Researcher: The target is a DUF3788 family protein from Lachnospiraceae.

Target sequence: MAKSIYLEKAMLSDELTLAVEVSGYKQQWDEIIRYLAETYVDFSQEWKYYGKAWGWTLMLKSKSKTLCYITPAQEYFQVSVIFNDKGRALAAAYDLPETVLQAVEASKSNPKNIPYDFDIRTNTDTDIAKRLIEIRSKT

Starting minibinder: GLKDELIENVKEDEELTDELKKILLEIVEKGDANEPELILEGVKKLMEKVEDDDDKVDALAVFYFMFQTVIKENQ

Predicted complex (target, then binder):
């Protein structure tokens, strides 16, 4: 999981939301949020503070199940997805770029369920992220 | 210090059950700050213990990698 550019615990959630509104990645950010809100029941979002090591990260859920985390960086953001062995196997059935499939398999470690971090810089990246989140949602 | 930061993050979390928080706090509080990798091993063993509950494993995985990052920054 990437280190957020927002490291201070005292930041207010309104300040974090405003920072995204004026960012160069607002379009991609809004598209992912819109897609998740339209696709998943009881969709929720909550800014979480994970200490100075990770900073502020947006947690996105359907009911009680965490779909992904979104971590703002300077000129892009990361979508982080936790895959289990079932999710990694399911990813092979998706039409994903080979480099992404290799990275999803490489997210297997000890422990076996590490976050897979995927950078969002373009609309094409947004489309890939939706597929990664769908795999997570089914496993 | 290291243990104080780990303890604060566990206490403030809203995704862990009270049972898992209690166990995680015991692992951190009993841990030796001079051997922090043993704290990580304790969390890994807890994840193995609940491995059939995907929600618990996922919540603990976030803490495992957060703990790993905090430990690395304090070395």
């Amino acid at each position: 999981m990437a280190k957020s550019i927002y490291l201070e615990k005292a930041m207010l959630s309104d300040e974090l939301t405003l920072a995204v509104e004026v960012s160069g990645y607002k379009q991609q950010w809004d598209e992912i949020i819109r897609y998740l809100a339209e696709t998943y029941v009881d969709f929720s979002q909550e800014w979480k503070y994970y200490g100075k090591a990770w900073g502020w990260t947006l947690m996105l859920k359907s009911k009680s199940k965490t779909l992904c985390y979104i971590t703002p960086a300077q000129e892009y953001f990361q979508v982080s997805v936790i895959f289990n062995d079932k999710g990694r196997a399911l990813a092979a059935a998706y039409d994903l770029p080979e480099t992404v499939l290799q990275a999803v398999e490489a997210s297997k470690s000890n422990p076996k369920n590490i976050p897979y971090d995927f950078d969002i810089r373009t609309n094409t990246d947004t489309d890939i992220a939706k597929r990664l989140i769908e795999i997570r949602s089914k496993t | 210090g290291l243990k104080d930061e780990l303890i604060e993050n566990v206490k403030e979390d809203e995704e862990l059950t009270d049972e898992l928080k209690k166990i995680l706090l015991e692992i951190v509080e009993k841990g030796d700050a001079n051997e922090p990798e043993l704290i990580l091993e304790g969390v890994k063993k807890l994840m193995e213990k609940v491995e059939d509950d995907d929600d618990k494993v996922d919540a603990l995985a976030v803490f495992y990698f957060m703990f790993q990052t905090v430990i690395k920054e304090n070395q």

Every structure and binding outcome here is predicted by computation, not measured.

The first step changes the binder's E to L at position 15 and Y to Q at position 64. E15, in a loop, lies against target M59 and forms a salt bridge with K61, though close to the like-charged E46. Y64, in helix 4, touches target P111. Will the target be bound less tightly?

Modeller: Yes, less tightly in the prediction, so the starting design remains the parent. The variant cannot be placed reliably. Losing the salt bridge or the aromatic ring could be responsible.

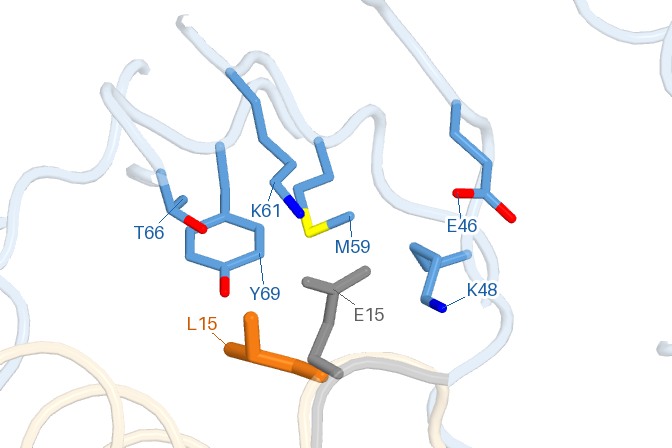
E to L at position 15, overlaid on the parent's pose near target E46, M59 and K61, with the old side chain gray, the new one orange and target residues blue. Here and below, any dashes link polar atoms that lie close in one sampled model; the description keeps to bonds found in a majority of the models.

Researcher: Take D to H at position 54 and T to K at position 69, in helix 4. D54 grazes target N84 and T139, while T69 rests on target W54 and hydrogen-bonds to it. Does this disrupt association?

Modeller: Yes, predicted association suffers, and the parent stays. No dependable pose emerges. Lysine may fit poorly against the tryptophan, but the histidine could also be at fault.

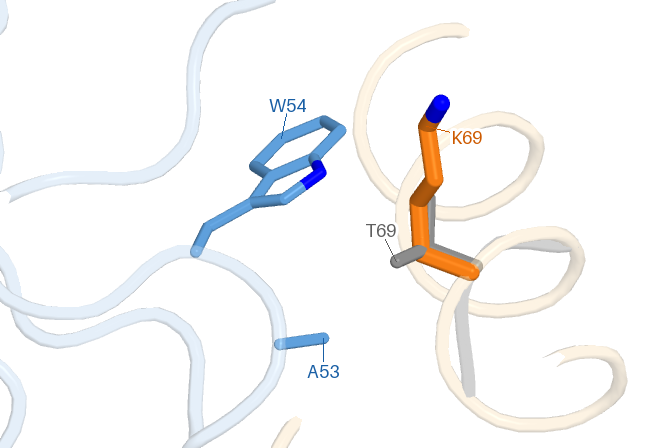
T to K at position 69, overlaid on the parent's pose beside target A53 and W54.

Researcher: Binder E73, in helix 4, forms a salt bridge with target K3. Where does E to Q at position 73 stand against the parent?

Modeller: About level in predicted binding, so it is not adopted. Q73 touches target A53 instead, suggesting the bridge contributes little.

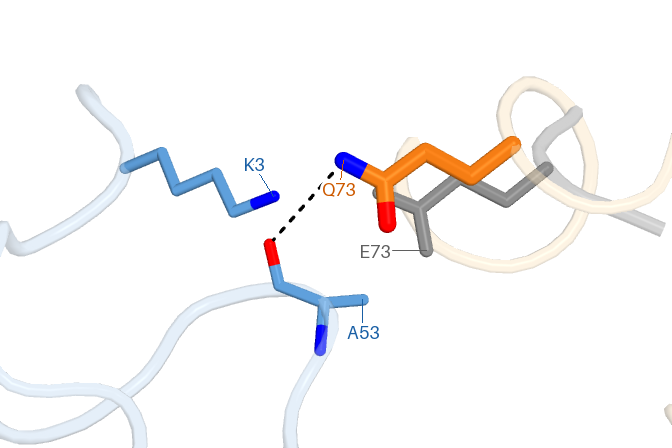
E to Q at position 73, with target K3 and A53.

Researcher: Next are K to Q at position 44 and F to Y at position 65. K44, in helix 3, touches target N110; F65, in helix 4, sits against target W54, I114 and P115. Is binding unchanged?

Modeller: Yes, essentially unchanged as modelled, and we keep the parent. Q44 meets target P111. Y65 hydrogen-bonds to target D117 and the M1 backbone, with no net benefit, perhaps because those bonds only replace ones to water.

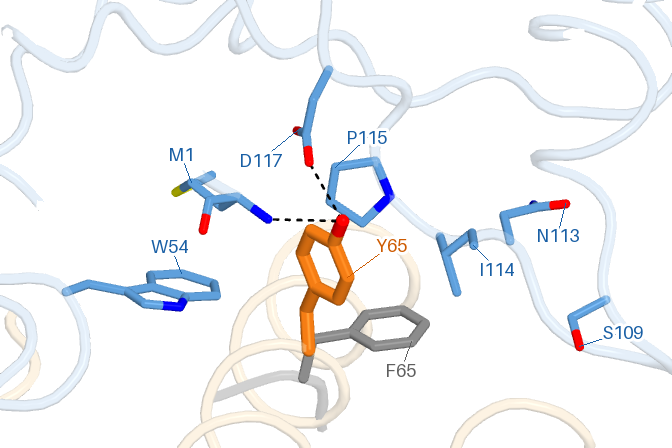
F to Y at position 65, among target M1, W54, P115 and D117.

Researcher: Consider M to Q at position 47 and M to K at position 66. M47, in helix 3, contacts target P111, and M66, in helix 4, contacts target W54. Stronger binder, weaker binder or no change?

Modeller: A stronger predicted binder, and the new parent. Q47 touches target K112, and K66 lies along target Y50 and W54, where lysine's long chain can cover the rings while its charge stays solvated. Binder E12 and D13 gain contacts along the target's Y50–K52 loop, although binder E15 loses its bridge to K61. Neither substitution can be credited alone.

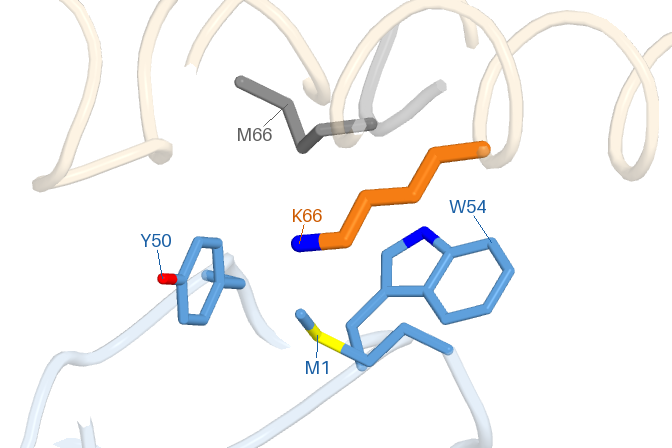
M to K at position 66, with target M1, Y50 and W54.

Researcher: Now E to Y at position 48 and K to F at position 66. E48, in helix 3, has no lasting target contact; K66 has those two rings. Can I order this without worrying about losing binding?

Modeller: No, predicted binding drops, so the parent stands. The binder adopts another pose, with F66 against target Y50 and G51 but off W54, and Y48 without a steady partner. A rigid ring may suit this spot less than a flexible chain.

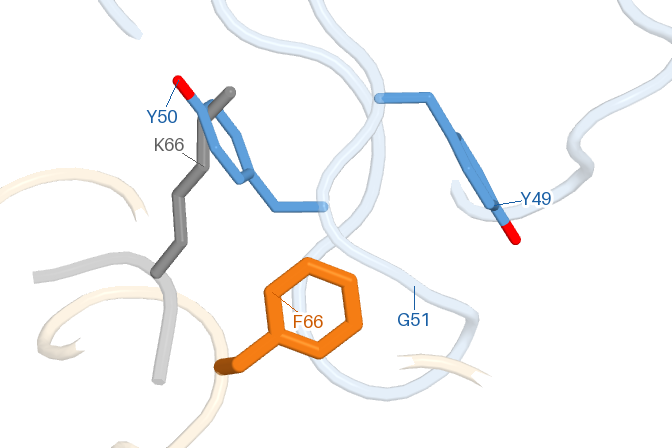
K to F at position 66, with the parent overlaid on the new pose near target Y49, Y50 and G51.

Researcher: What about N to L at position 9 and E to L at position 14? N9, in helix 1, brushes target W54. Loop residue E14 touches target K48 and Y49 and hydrogen-bonds to the Y49 backbone. Is the target held less tightly?

Modeller: Yes, far less tightly by prediction, and both are dropped. L9 only skims target Y50 and W54. L14 still touches both target residues, but the hydrogen bonds vanish, including the backbone-to-backbone one. That pairing with the target's strand probably helps anchor the loop.

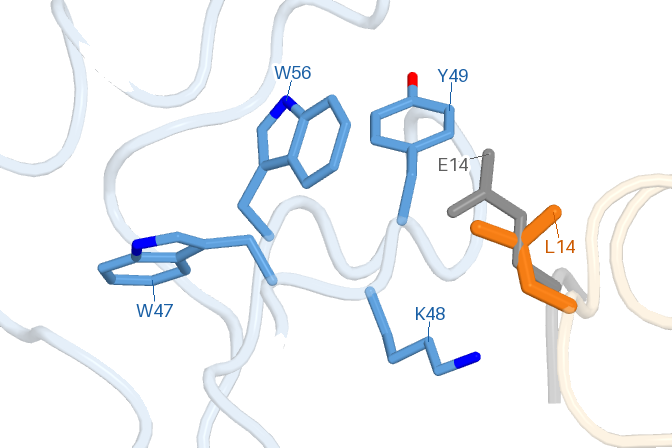
E to L at position 14, beside target K48 and Y49.

Researcher: Then E to R at position 12 with Y to Q at position 64. E12, in helix 1, touches target G51 and hydrogen-bonds to the K52 backbone; Y64 has no steady contact in this parent. Is association disrupted?

Modeller: Yes, severely in the prediction, with no trustworthy pose, so the parent stays. Arginine may be unwelcome beside a lysine-bearing loop. However, Q64 also featured in the first step's loss, so blame is uncertain.

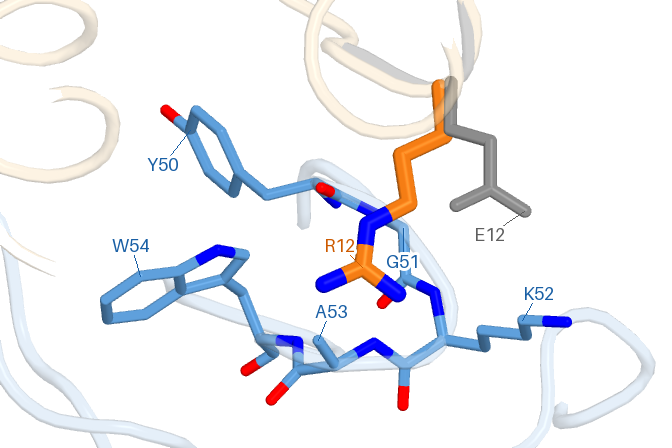
E to R at position 12, overlaid on the parent's pose near target G51 and K52.

Researcher: Take E to D at position 14 and D to E at position 54. E14 pairs with target Y49, while D54 now lacks a steady partner. Where does this variant stand?

Modeller: Ahead in predicted binding, and it becomes the parent. D14 preserves the hydrogen bonds to target Y49. E54 forms salt bridges with target K65 and R136. Its extra methylene plausibly brings the charge within reach, though the substitutions are not tested separately.

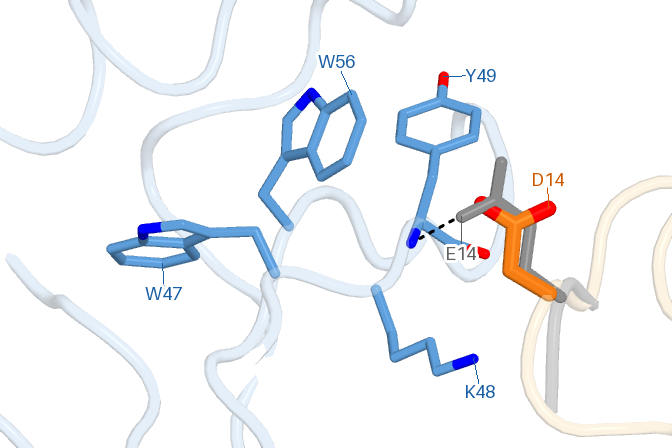
E to D at position 14, beside target K48 and Y49.

Researcher: Binder F65 now contacts target M1, W54 and I114. Does F to S at position 65 leave binding unchanged?

Modeller: No, predicted binding rises greatly, giving a new parent. S65 hydrogen-bonds to the target's M1 backbone and touches P115, while binder Q47 settles against target N113. Tyrosine also bonded to that backbone without a gain, so small size probably matters, perhaps letting the helix seat better.

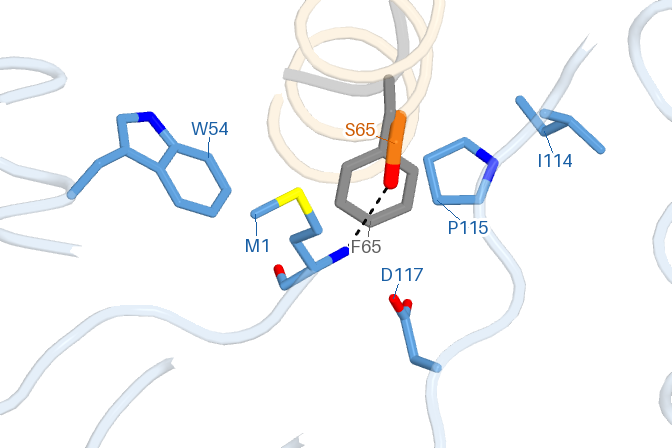
F to S at position 65, among target M1, W54, I114 and P115.

Researcher: Next, Q to D at position 47 and A to H at position 61. Q47 touches target N113 and hydrogen-bonds to its backbone. A61, in helix 4, sits against target I82 and N113. Stronger, weaker or no change?

Modeller: Much weaker as computed, so neither is kept. H61 takes over the N113 backbone bond, D47 moves to target K112, and binder S65 leaves target P115. Histidine may crowd a spot sized for alanine, and aspartate may be too short.

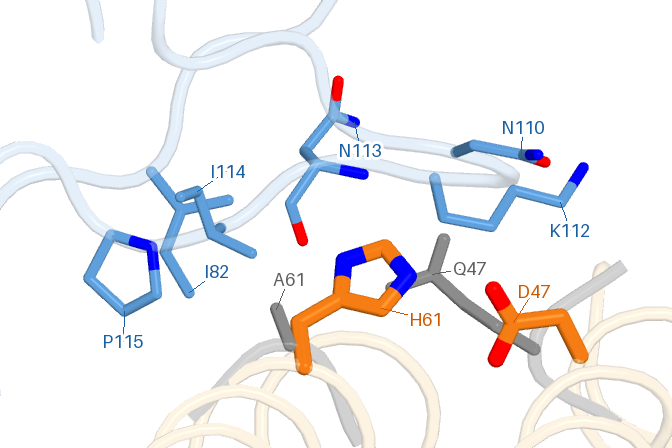
A to H at position 61 and Q to D at position 47, near target I82, K112 and N113.

Researcher: And Q to V at position 47 alone, changing that same partner of target N113? Can I order it without worrying about binding?

Modeller: No, binding is expected to fall sharply, and the parent stays. V47 merely grazes target K112, and binder E54 loses its bridge to target K65. Valine cannot hydrogen-bond through its side chain, so glutamine's reach and amide probably matter.

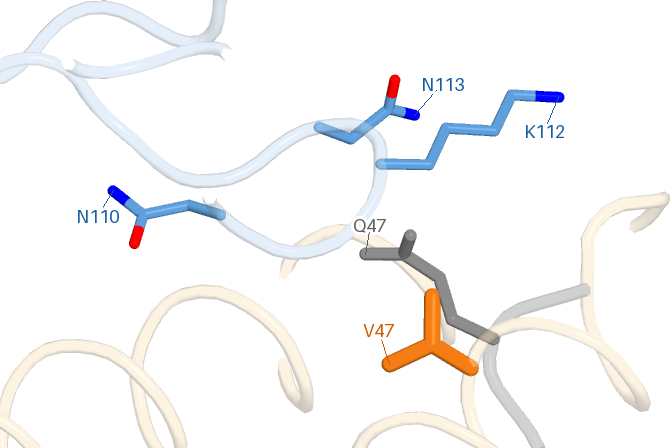
Q to V at position 47, near target N110, K112 and N113.

Researcher: Binder E12 still touches target G51 and bonds to the K52 backbone. Will the target be bound less tightly after E to S at position 12?

Modeller: No, about equally tightly in the model, and the parent is retained. S12 only brushes target Y49, Y50 and G51, so the glutamate's hydrogen bond appears dispensable.

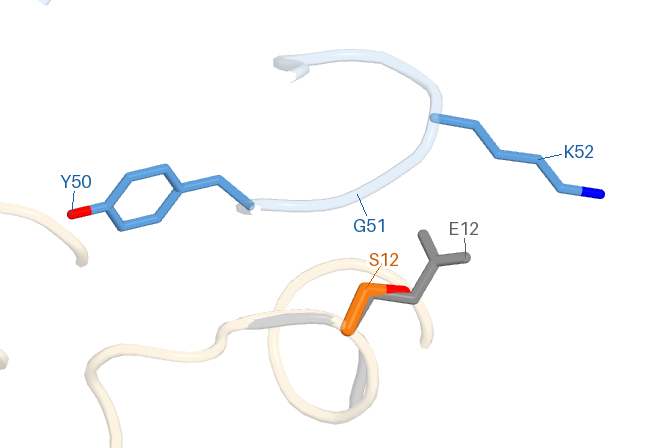
E to S at position 12, beside target Y50, G51 and K52.

Researcher: Consider D to L at position 58 and S to Q at position 65. D58, in helix 4, touches target I82 and forms a salt bridge with R136; S65 meets target M1 and P115. Do they disrupt association?

Modeller: Yes, predicted association is badly disrupted, so both are discarded. L58 contacts target T66, Y69 and I82 but cannot pair with R136. Q65 keeps the M1 bond and adds one to target D117, yet binder Q47 loses target N113. The missing charge, the added bulk or both could explain it.

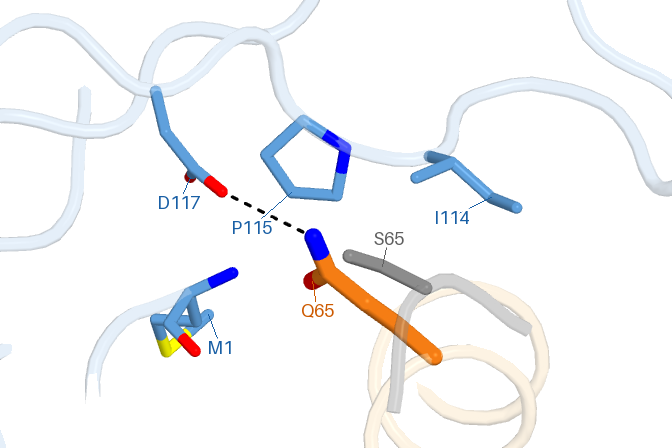
S to Q at position 65, among target M1, I114, P115 and D117.

Researcher: Now E to R at position 12 with E to D at position 54. E12 lies along target G51 and K52, and E54 bridges target K65 and R136. How does this compare with the parent?

Modeller: Far behind in predicted binding, so the parent holds. The pose shifts, R12 sits near the like-charged target K9, and D54 only skims target N84. Binder D14 also loses its hydrogen bonds to target Y49. Repulsion and shortened reach may both contribute.

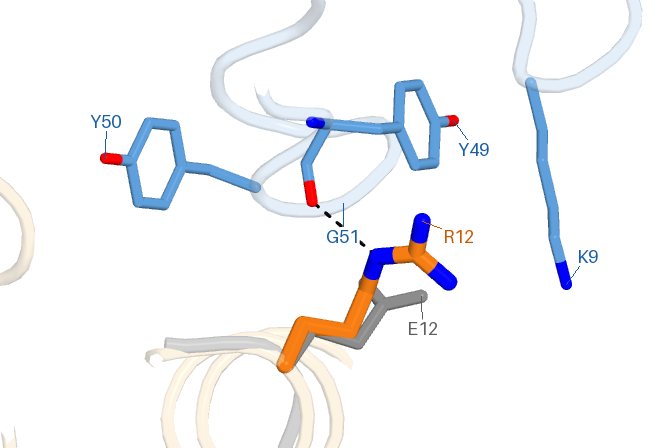
E to R at position 12, with the parent overlaid on the new pose near target K9 and Y49.

Researcher: Take L to E at position 38, in helix 3, and D to E at position 52, in a loop. Neither original residue contacts the target steadily. Is binding unchanged?

Modeller: Yes, about the same by prediction, and the parent stays. Neither glutamate finds a steady partner, which probably explains it.

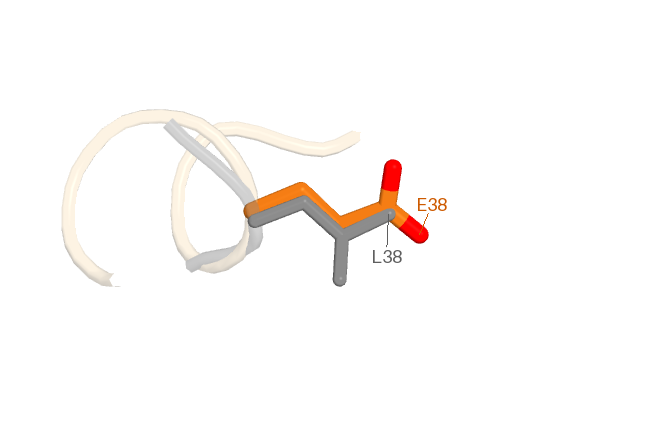
L to E at position 38, with no target residue near enough to draw.

Researcher: Which design is best overall?

Modeller: The parent from the tenth step, carrying D14, Q47, E54, S65 and K66. It is predicted to bind far better than the start, with a confidently modelled interface.

Final sequence: GLKDELIENVKEDDELTDELKKILLEIVEKGDANEPELILEGVKKLQEKVEDDEDKVDALAVFYSKFQTVIKENQ

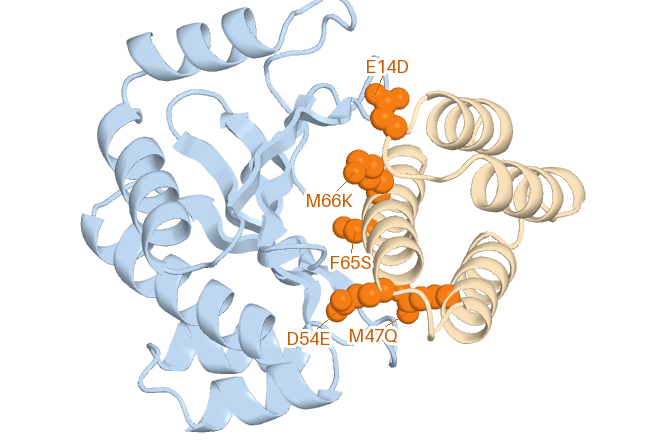
The final complex, with the target pale blue, the binder pale orange and side chains that differ from the start as orange spheres.

Researcher: What does this target want from a binder?

Modeller: The predictions favor a small polar residue at binder position 65, by the target's M1 backbone, and glutamine at 47, reaching the target's N113 backbone. Single substitutions support both.

Paired substitutions and contacts suggest the rest. Binder positions 54 and 58 suit acids facing target K65 and R136, with glutamate's length at 54. An acid at 14 keeps the loop paired with target Y49, and binder E15 hydrogen-bonds to target Y50 and Y69. Binder K66 and T69 cover target W54, while position 61 seems best kept small. Positions 38, 52 and 73 look tolerant, and 12 accepts serine.

The predictions argue against bulk at 65 and valine at 47. Less certainly, avoid arginine at 12, glutamine at 64, phenylalanine at 66, and leucine in place of the acids at 14, 15 or 58.